The target is a DUF1330 domain-containing protein from Pseudomonadota.

Target sequence: MPAYMIVEVETTDEALMAEYRKHTPGLVAKFGGKFIVRGGKTRTLEGGWTPPRVVVLEFPSYEAAEKFYESPEYKPVLEMRLKAGKSKAILVDGHSG

Starting nanobody, numbered sequentially along the chain: QVQLVESGGGLVQAGGSLRLSCAASGRTSNIRIMGWFRQAPGKERDIVAAILIGFDVTYYADSVKGRFTISRDNAKNTVYLQMNSLKPEDTAVYYCNAYLYDPRTGAMQYSWGQGTQVTVSS

Co-folded model of the target and the binder:
Amino acid sequence: MPAYMIVEVETTDEALMAEYRKHTPGLVAKFGGKFIVRGGKTRTLEGGWTPPRVVVLEFPSYEAAEKFYESPEYKPVLEMRLKAGKSKAILVDGHSG
Amino acid sequence: QVQLVESGGGLVQAGGSLRLSCAASGRTSNIRIMGWFRQAPGKERDIVAAILIGFDVTYYADSVKGRFTISRDNAKNTVYLQMNSLKPEDTAVYYCNAYLYDPRTGAMQYSWGQGTQVTVSS
């Protein structure tokens, strides 16, 4: 059952964030994931939620997403995003139904 | 391809310091991250510290924050791990690691050194 990583990103260092983005497609794919939203257009419908950029990754399972996020390979890459801006991220299980 | 040679390991008493070095040679132009992993007997190899080439970005495992410092000599393609306030729990084989990324093809690969023993006696 698929699981999803939802990330909101505000960039403060464009060069460092650009470097981060070079590495994530390969790492995400290594753990069986794919981008299904990668900074697409957003429109606030209610609740005042206005994230500047949204990324959604799909993984084959919740465990695969956890392995990606906690991997030794991703840890130093993640430091680039954390230094290059402000972000919020959650993992959420998919619906089989 | 890329060869990594570690040095600086040895025996030290708890509270002491050691400085590990890792020299990279060969086709080094695609190295993006260099770092250190360690493996204690019966344990999995785990990341200790890493440094991003070309940016001021470092990573440290929680167990070593404040005690270990990773640094790089750009002119020599060499990274260092300064290990202070050593504890018996730091006893392990320390491996240098390089993460290579080819931006033309998107290819990723890891290169590993042969390791250097660090033993911290109580």
């Amino acid at each position: 059952m698929p699981a999803y990583m939802i990330v909101e990103v505000e960039t403060t260092d464009e060069a460092l964030m650009a470097e981060y983005r070079k590495h994530t497609p390969g790492l995400v794919a290594k753990f069986g994931g794919k981008f299904i939203v990668r900074g697409g257009k957003t429109r606030t419908l209610e609740g005042g939620w206005t994230p500047p950029r949204v990324v959604v990754l799909e993984f084959p399972s919740y465990e695969a997403a956890e392995k990606f996020y906690e991997s030794p390979e991703y840890k130093p890459v993640l430091e680039m995003r954390l230094k290059a801006g402000k972000s919020k991220a959650i993992l959420v299980d998919g619906h089989s139904g | 391809q890329v060869q990594l040679v570690e040095s600086g390991g040895g025996l030290v008493q708890a509270g002491g310091s050691l400085r590990l070095s890792c020299a990279a040679s060969g086709r080094t132009s695609n190295i993006r991250i260099m770092g250190w992993f360690r493996q204690a007997p019966g344990k999995e190899r785990d990341i200790v510290a890493a440094i991003l080439i070309g940016f001021d970005v470092t990573y440290y495992a929680d167990s070593v924050k404040g005690r270990f410092t990773i640094s790089r000599d750009n002119a020599k393609n060499t990274v260092y791990l300064q290990m202070n306030s050593l504890k018996p729990e730091d006893t392990a084989v320390y491996y240098c690691n390089a993460y290579l990324y080819d931006p033309r093809t998107g290819a990723m690969q890891y290169s590993w050194g042969q390791g250097t023993q660090v033993t911290v006696s109580s």

All structures and binding changes described here are computed predictions, with no measurements behind them.

Round 1 tried R32K/V57W. The nanobody's R32, in CDR1, rested against target H23, and its V57, in CDR2, against target L16 and E79. The pair was predicted to diminish binding sharply. K32 still met H23, but W57 left L16 for E79, M80 and K83, and hydrogen bonds to the target's K22, H23 and K83 disappeared. The bulky tryptophan may have shifted the fit, though neither mutation was tested alone.

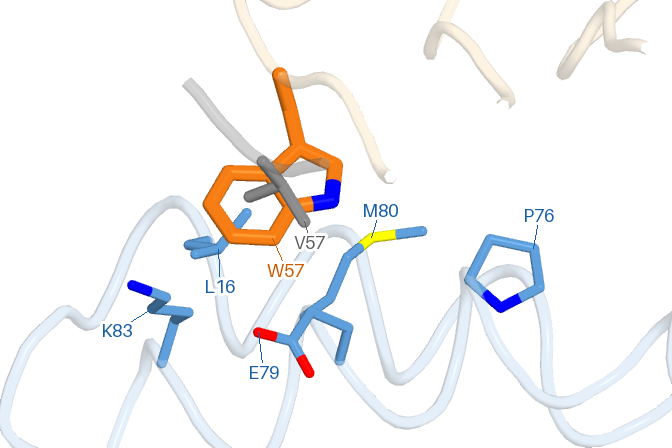
V57W near target L16, E79, M80 and K83, with the old side chain gray, the new one orange and target residues blue. Throughout, dashed lines are the polar contacts of just the one model drawn; the text follows the consensus of the predictions, so the two can differ.

Round 2 went back to the start for V57D/Y99N, replacing the same valine and a CDR3 tyrosine that hydrogen-bonded to target H23. The predicted effect was about neutral, and the start remained the running best. Both new residues only grazed the target. A new salt bridge from binder D46 to target K75 may have offset the losses.

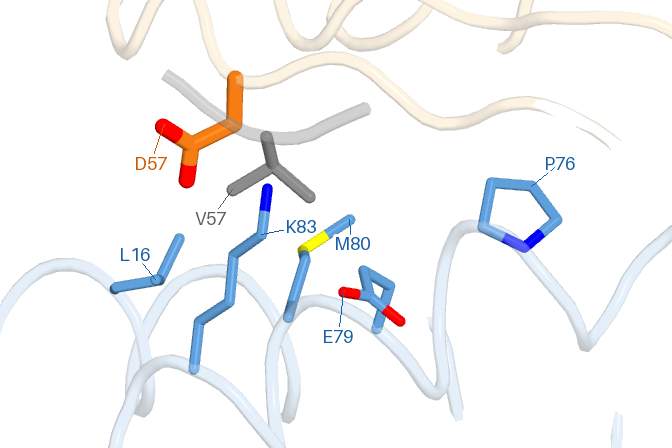
V57D near target L16, E79, M80 and K83.

In round 3, Y101F removed the hydroxyl from a CDR3 tyrosine that lay against target K22 and H23 and hydrogen-bonded to the K22 backbone. This was predicted to boost binding, and it became the running best. F101 kept both neighbors without the hydrogen bond, suggesting that the hydroxyl did not repay the cost of shedding water.

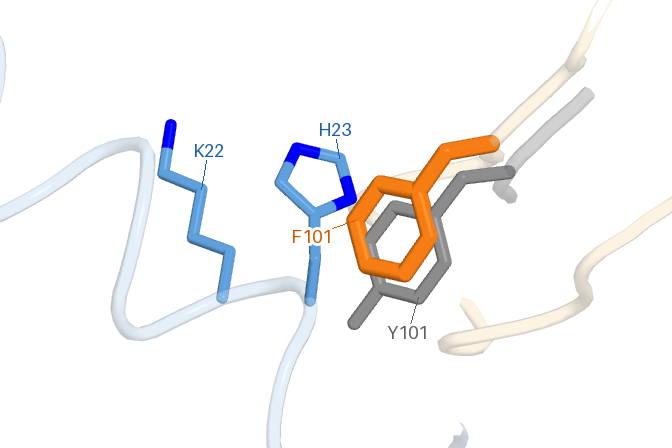
Y101F beside target K22 and H23.

Round 4 made L52P/Y59P in CDR2, where L52 touched target M80 and Y59 spanned target K75, P76 and E79. The predicted effect was negative. P52 still reached M80, while P59 lost K75. Prolines restrict the backbone and cannot donate its usual hydrogen bond, so either could have strained this region.

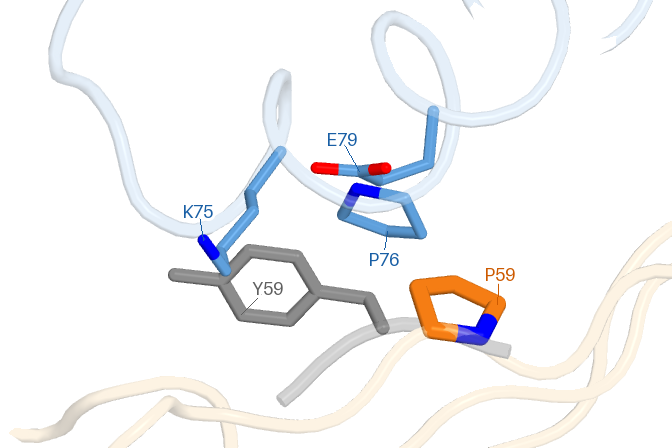
Y59P near target K75, P76 and E79.

Round 5 changed only the leucine against target M80, with L52R. It was predicted to diminish binding greatly. The variant could not be placed reliably on the target, so its contacts are unknown. A long, charged side chain is plausibly a poor match for this greasy spot.

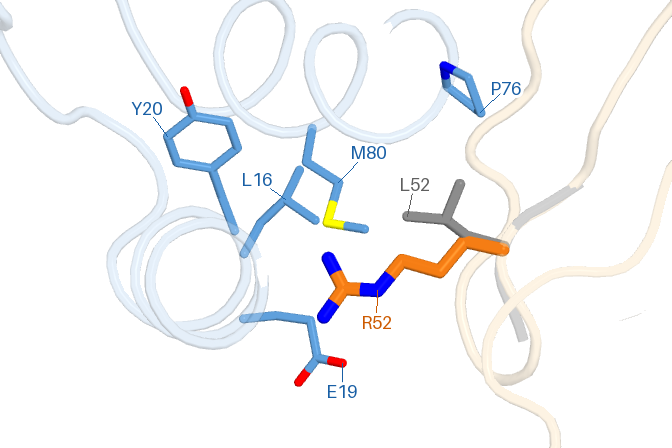
L52R laid onto the earlier design's pose, near target L16, E19, P76 and M80.

Round 6 tested F55Y on a CDR2 ring that touched target A15, L16 and E19. Predicted binding hardly moved, and the mutation was not kept. Y55 held on to L16 and E19 but not A15, apparently with nothing to gain from its hydroxyl.

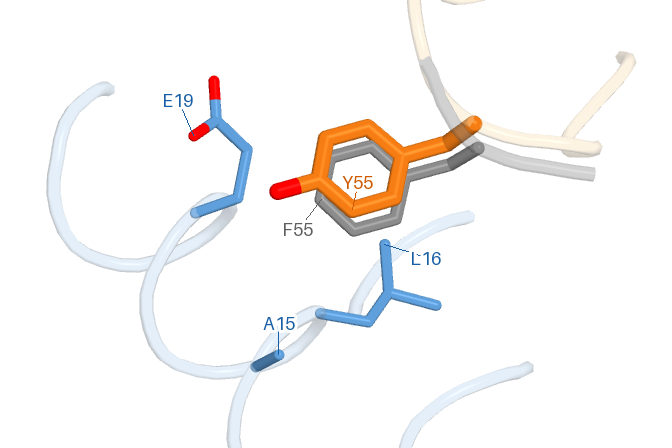
F55Y beside target A15, L16 and E19.

In round 7, R32E reversed the charge of the binder residue resting on target H23. Here the predicted effect was negative. E32 kept H23 and formed a salt bridge with target K22, but also sat close to target E19. Repulsion from that glutamate may have outweighed the new pairing.

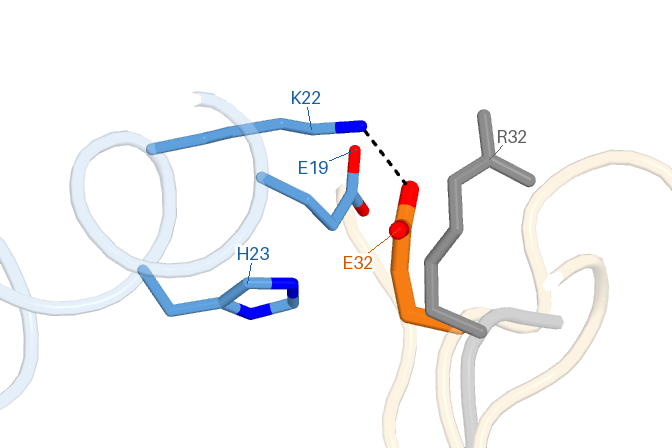
R32E among target E19, K22 and H23.

Round 8 combined V57T/F101Y, changing the valine against target L16 and E79 and the ring against target K22 and H23. The predicted effect was strongly negative. T57 made only glancing contacts, and Y101 lost H23. Undoing round 3 probably explains part of the drop, leaving the threonine's share uncertain.

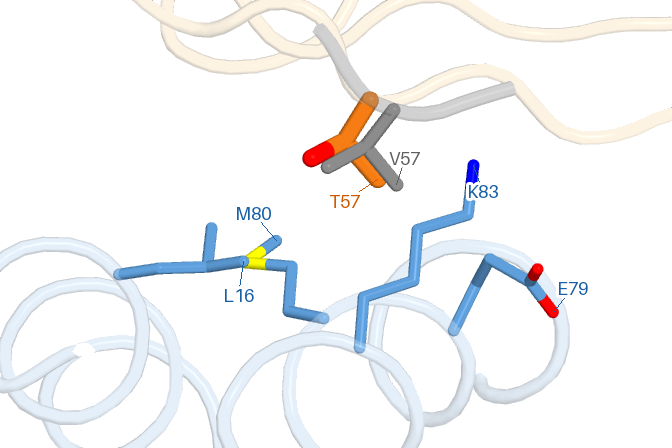
V57T near target L16, E79, M80 and K83.

Round 9 tried L100V, at a CDR3 position with no consistent target contact. It was predicted to boost binding and joined Y101F in the running best. V100 also stayed clear of the target, but neighboring Y99 now lay against target E73 and hydrogen-bonded to its backbone. The effect seems indirect, perhaps because valine favors an extended backbone that helps position the loop.

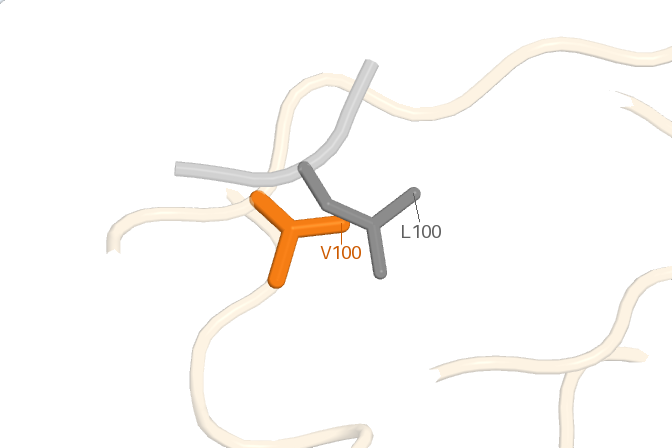
L100V, with no target residue close enough to show.

Round 10 introduced T58K/Y59E in CDR2. T58 only brushed target E79, while Y59 lay across target K75 and P76. Together they were predicted to diminish binding severely. K58 remained peripheral, and E59 kept P76 but lost K75 and came near E79. Losing the ring and bringing two acids together are both plausible causes, though the lysine may have contributed.

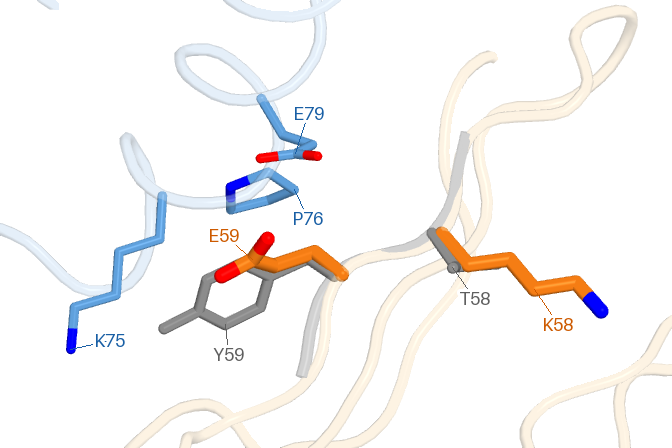
T58K/Y59E near target K75, P76 and E79.

Round 11 replaced the same tyrosine over target K75 and P76 on its own, with Y59V. The predicted effect was negative. V59 touched P76 and E79 but not K75, and binder I47 lost target P72. With no charge introduced, this suggests that the tyrosine's reach and broad face matter.

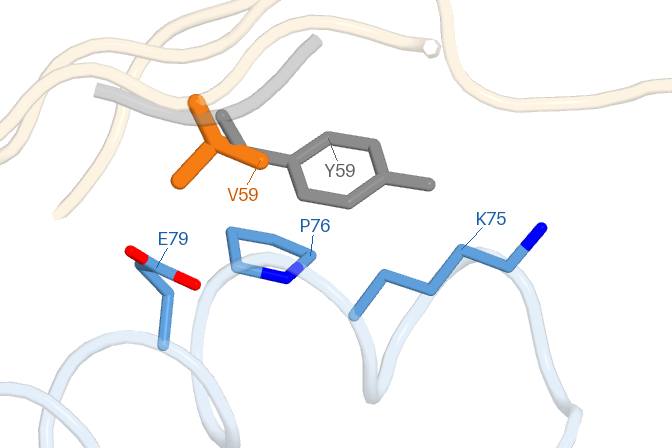
Y59V near target K75, P76 and E79.

Round 12 tested Y99N alone, removing the ring that touched target H23 and E73 and bonded to the E73 backbone. The predicted effect was roughly nil, so the tyrosine stayed. N99 merely skimmed H23. Those contacts apparently added little, which also makes them a doubtful explanation for round 9.

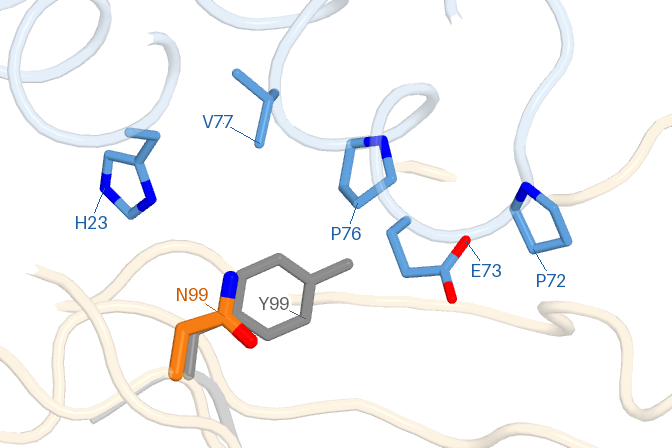
Y99N near target H23, E73 and V77.

Round 13 paired L52I/M108F. In the running best, L52 touched target E19 and M80, and M108, in CDR3, touched target H23. The pair was predicted to boost binding, and both mutations were carried forward. I52 sat against P76 and M80, F108 covered K22 and H23, and binder R32 gained contact with target E19. Closer nonpolar packing is a likely reason, but the credit cannot be divided.

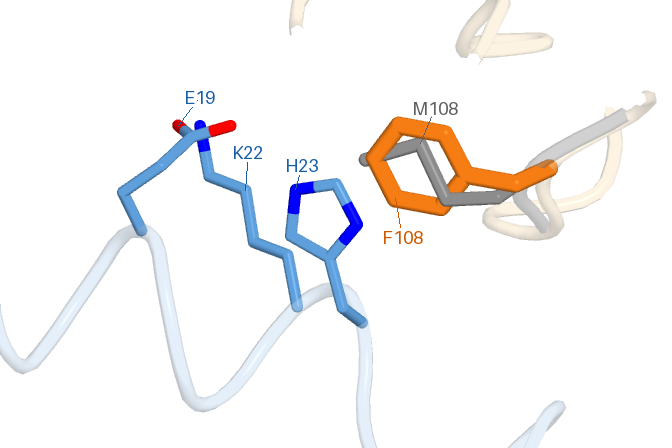
M108F beside target E19, K22 and H23.

In round 14, F108S swapped the ring over target K22 and H23 for a small polar side chain. The predicted effect was large and negative. S108 made no lasting contact, and binder R32 lost target E19. Serine is probably too short to cover the surface that phenylalanine, and to a lesser extent methionine, had reached.

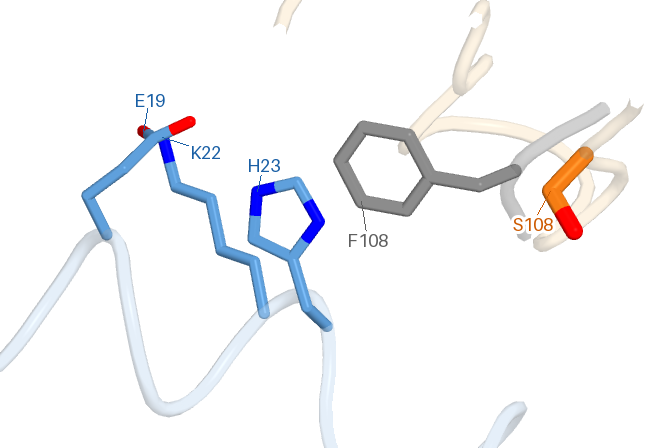
F108S near target E19, K22 and H23.

Round 15 made Y59L/F108G, removing the ring over target K75, P76 and E79 as well as the one over target K22 and H23. This was predicted to diminish binding drastically. L59 retained only E79, and G108 had no stable contact. Either loss could have mattered, since each position had already fared poorly with a smaller residue.

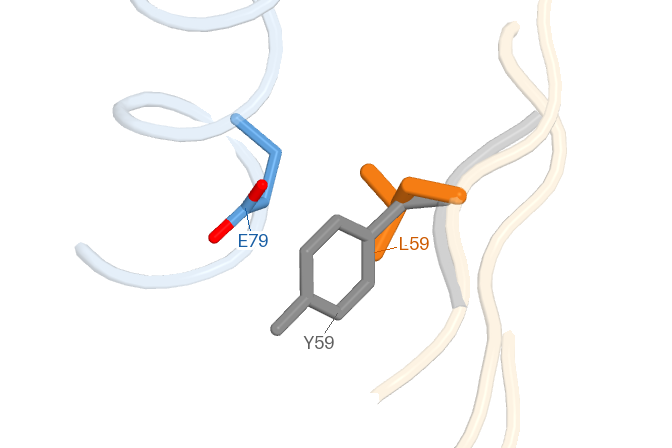
Y59L near target E79, with the old binder laid onto the new pose.

Round 16 tried Y99K, where the tyrosine now touched target H23, E73 and V77 and still bonded to the E73 backbone. Predicted binding was essentially unchanged, and the running best stood. K99 lay against H23 and hydrogen-bonded to it. As with asparagine, the position appeared tolerant of quite different chemistry.

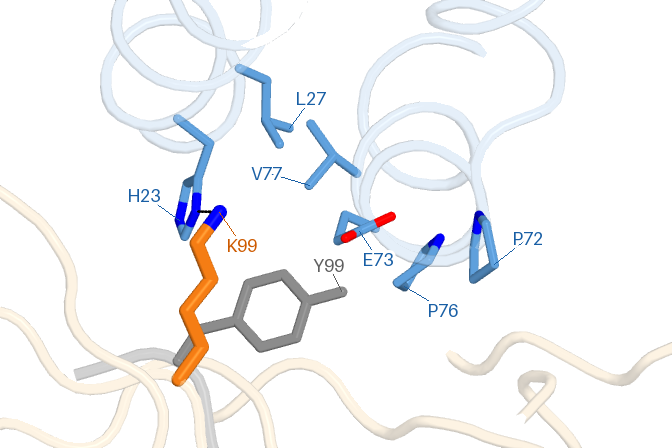
Y99K near target H23, E73 and V77.

Round 17 tested Y110L, at a CDR3 tyrosine that only grazed target L27. The predicted effect was neutral, and the mutation was dropped. L110 brushed target E73 instead, consistent with a position at the rim that contributes little.

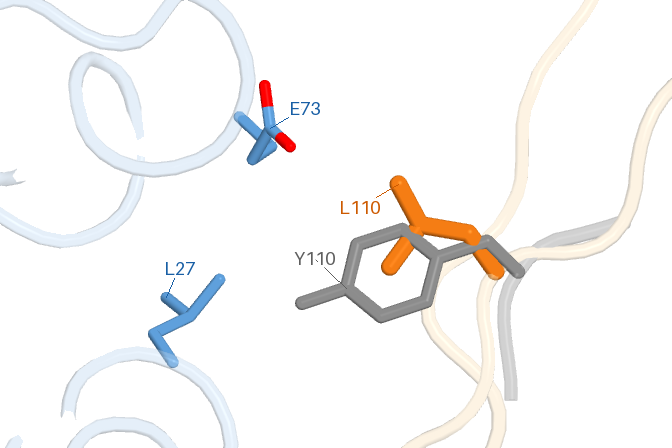
Y110L near target L27 and E73.

The overall best was the design from round 13, carrying L52I/L100V/Y101F/M108F. It had a confidently modelled interface and was predicted to bind far better than the start.

Final sequence: QVQLVESGGGLVQAGGSLRLSCAASGRTSNIRIMGWFRQAPGKERDIVAAIIIGFDVTYYADSVKGRFTISRDNAKNTVYLQMNSLKPEDTAVYYCNAYVFDPRTGAFQYSWGQGTQVTVSS

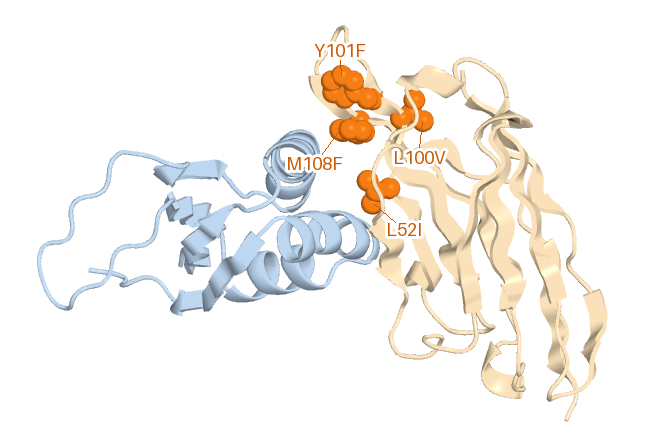
The final complex, with the target pale blue, the binder pale orange and the side chains that differ from the start as orange spheres.

For this helical face of the target, the predictions favor broad, mostly nonpolar coverage over extra polar bonds. Two aromatic residues on the binder stand out: Y59 across target K75, P76 and E79, and F108 over target K22 and H23. Position 52 appears to suit a branched hydrophobic residue against target P76 and M80. Binder F55 and V57 cover the area around target L16, though tyrosine served equally at 55 and the evidence at 57 is mixed. Binder F37, I47 and A50 sit around target P72 and P76, and I33 against H23, but none of these was varied.

The predictions also favor arginine over glutamate at binder position 32, where it ends in a salt bridge with target E19 despite nearby K22. Valine at 100 and phenylalanine at 101 are preferred, although neither is among the final design's main contacts, while 99 and 110 tolerated the changes tried. The things to avoid are smaller side chains at 59 or 108, arginine at 52, and acidic residues at 32 or, probably, 59, where they face the target's own glutamates.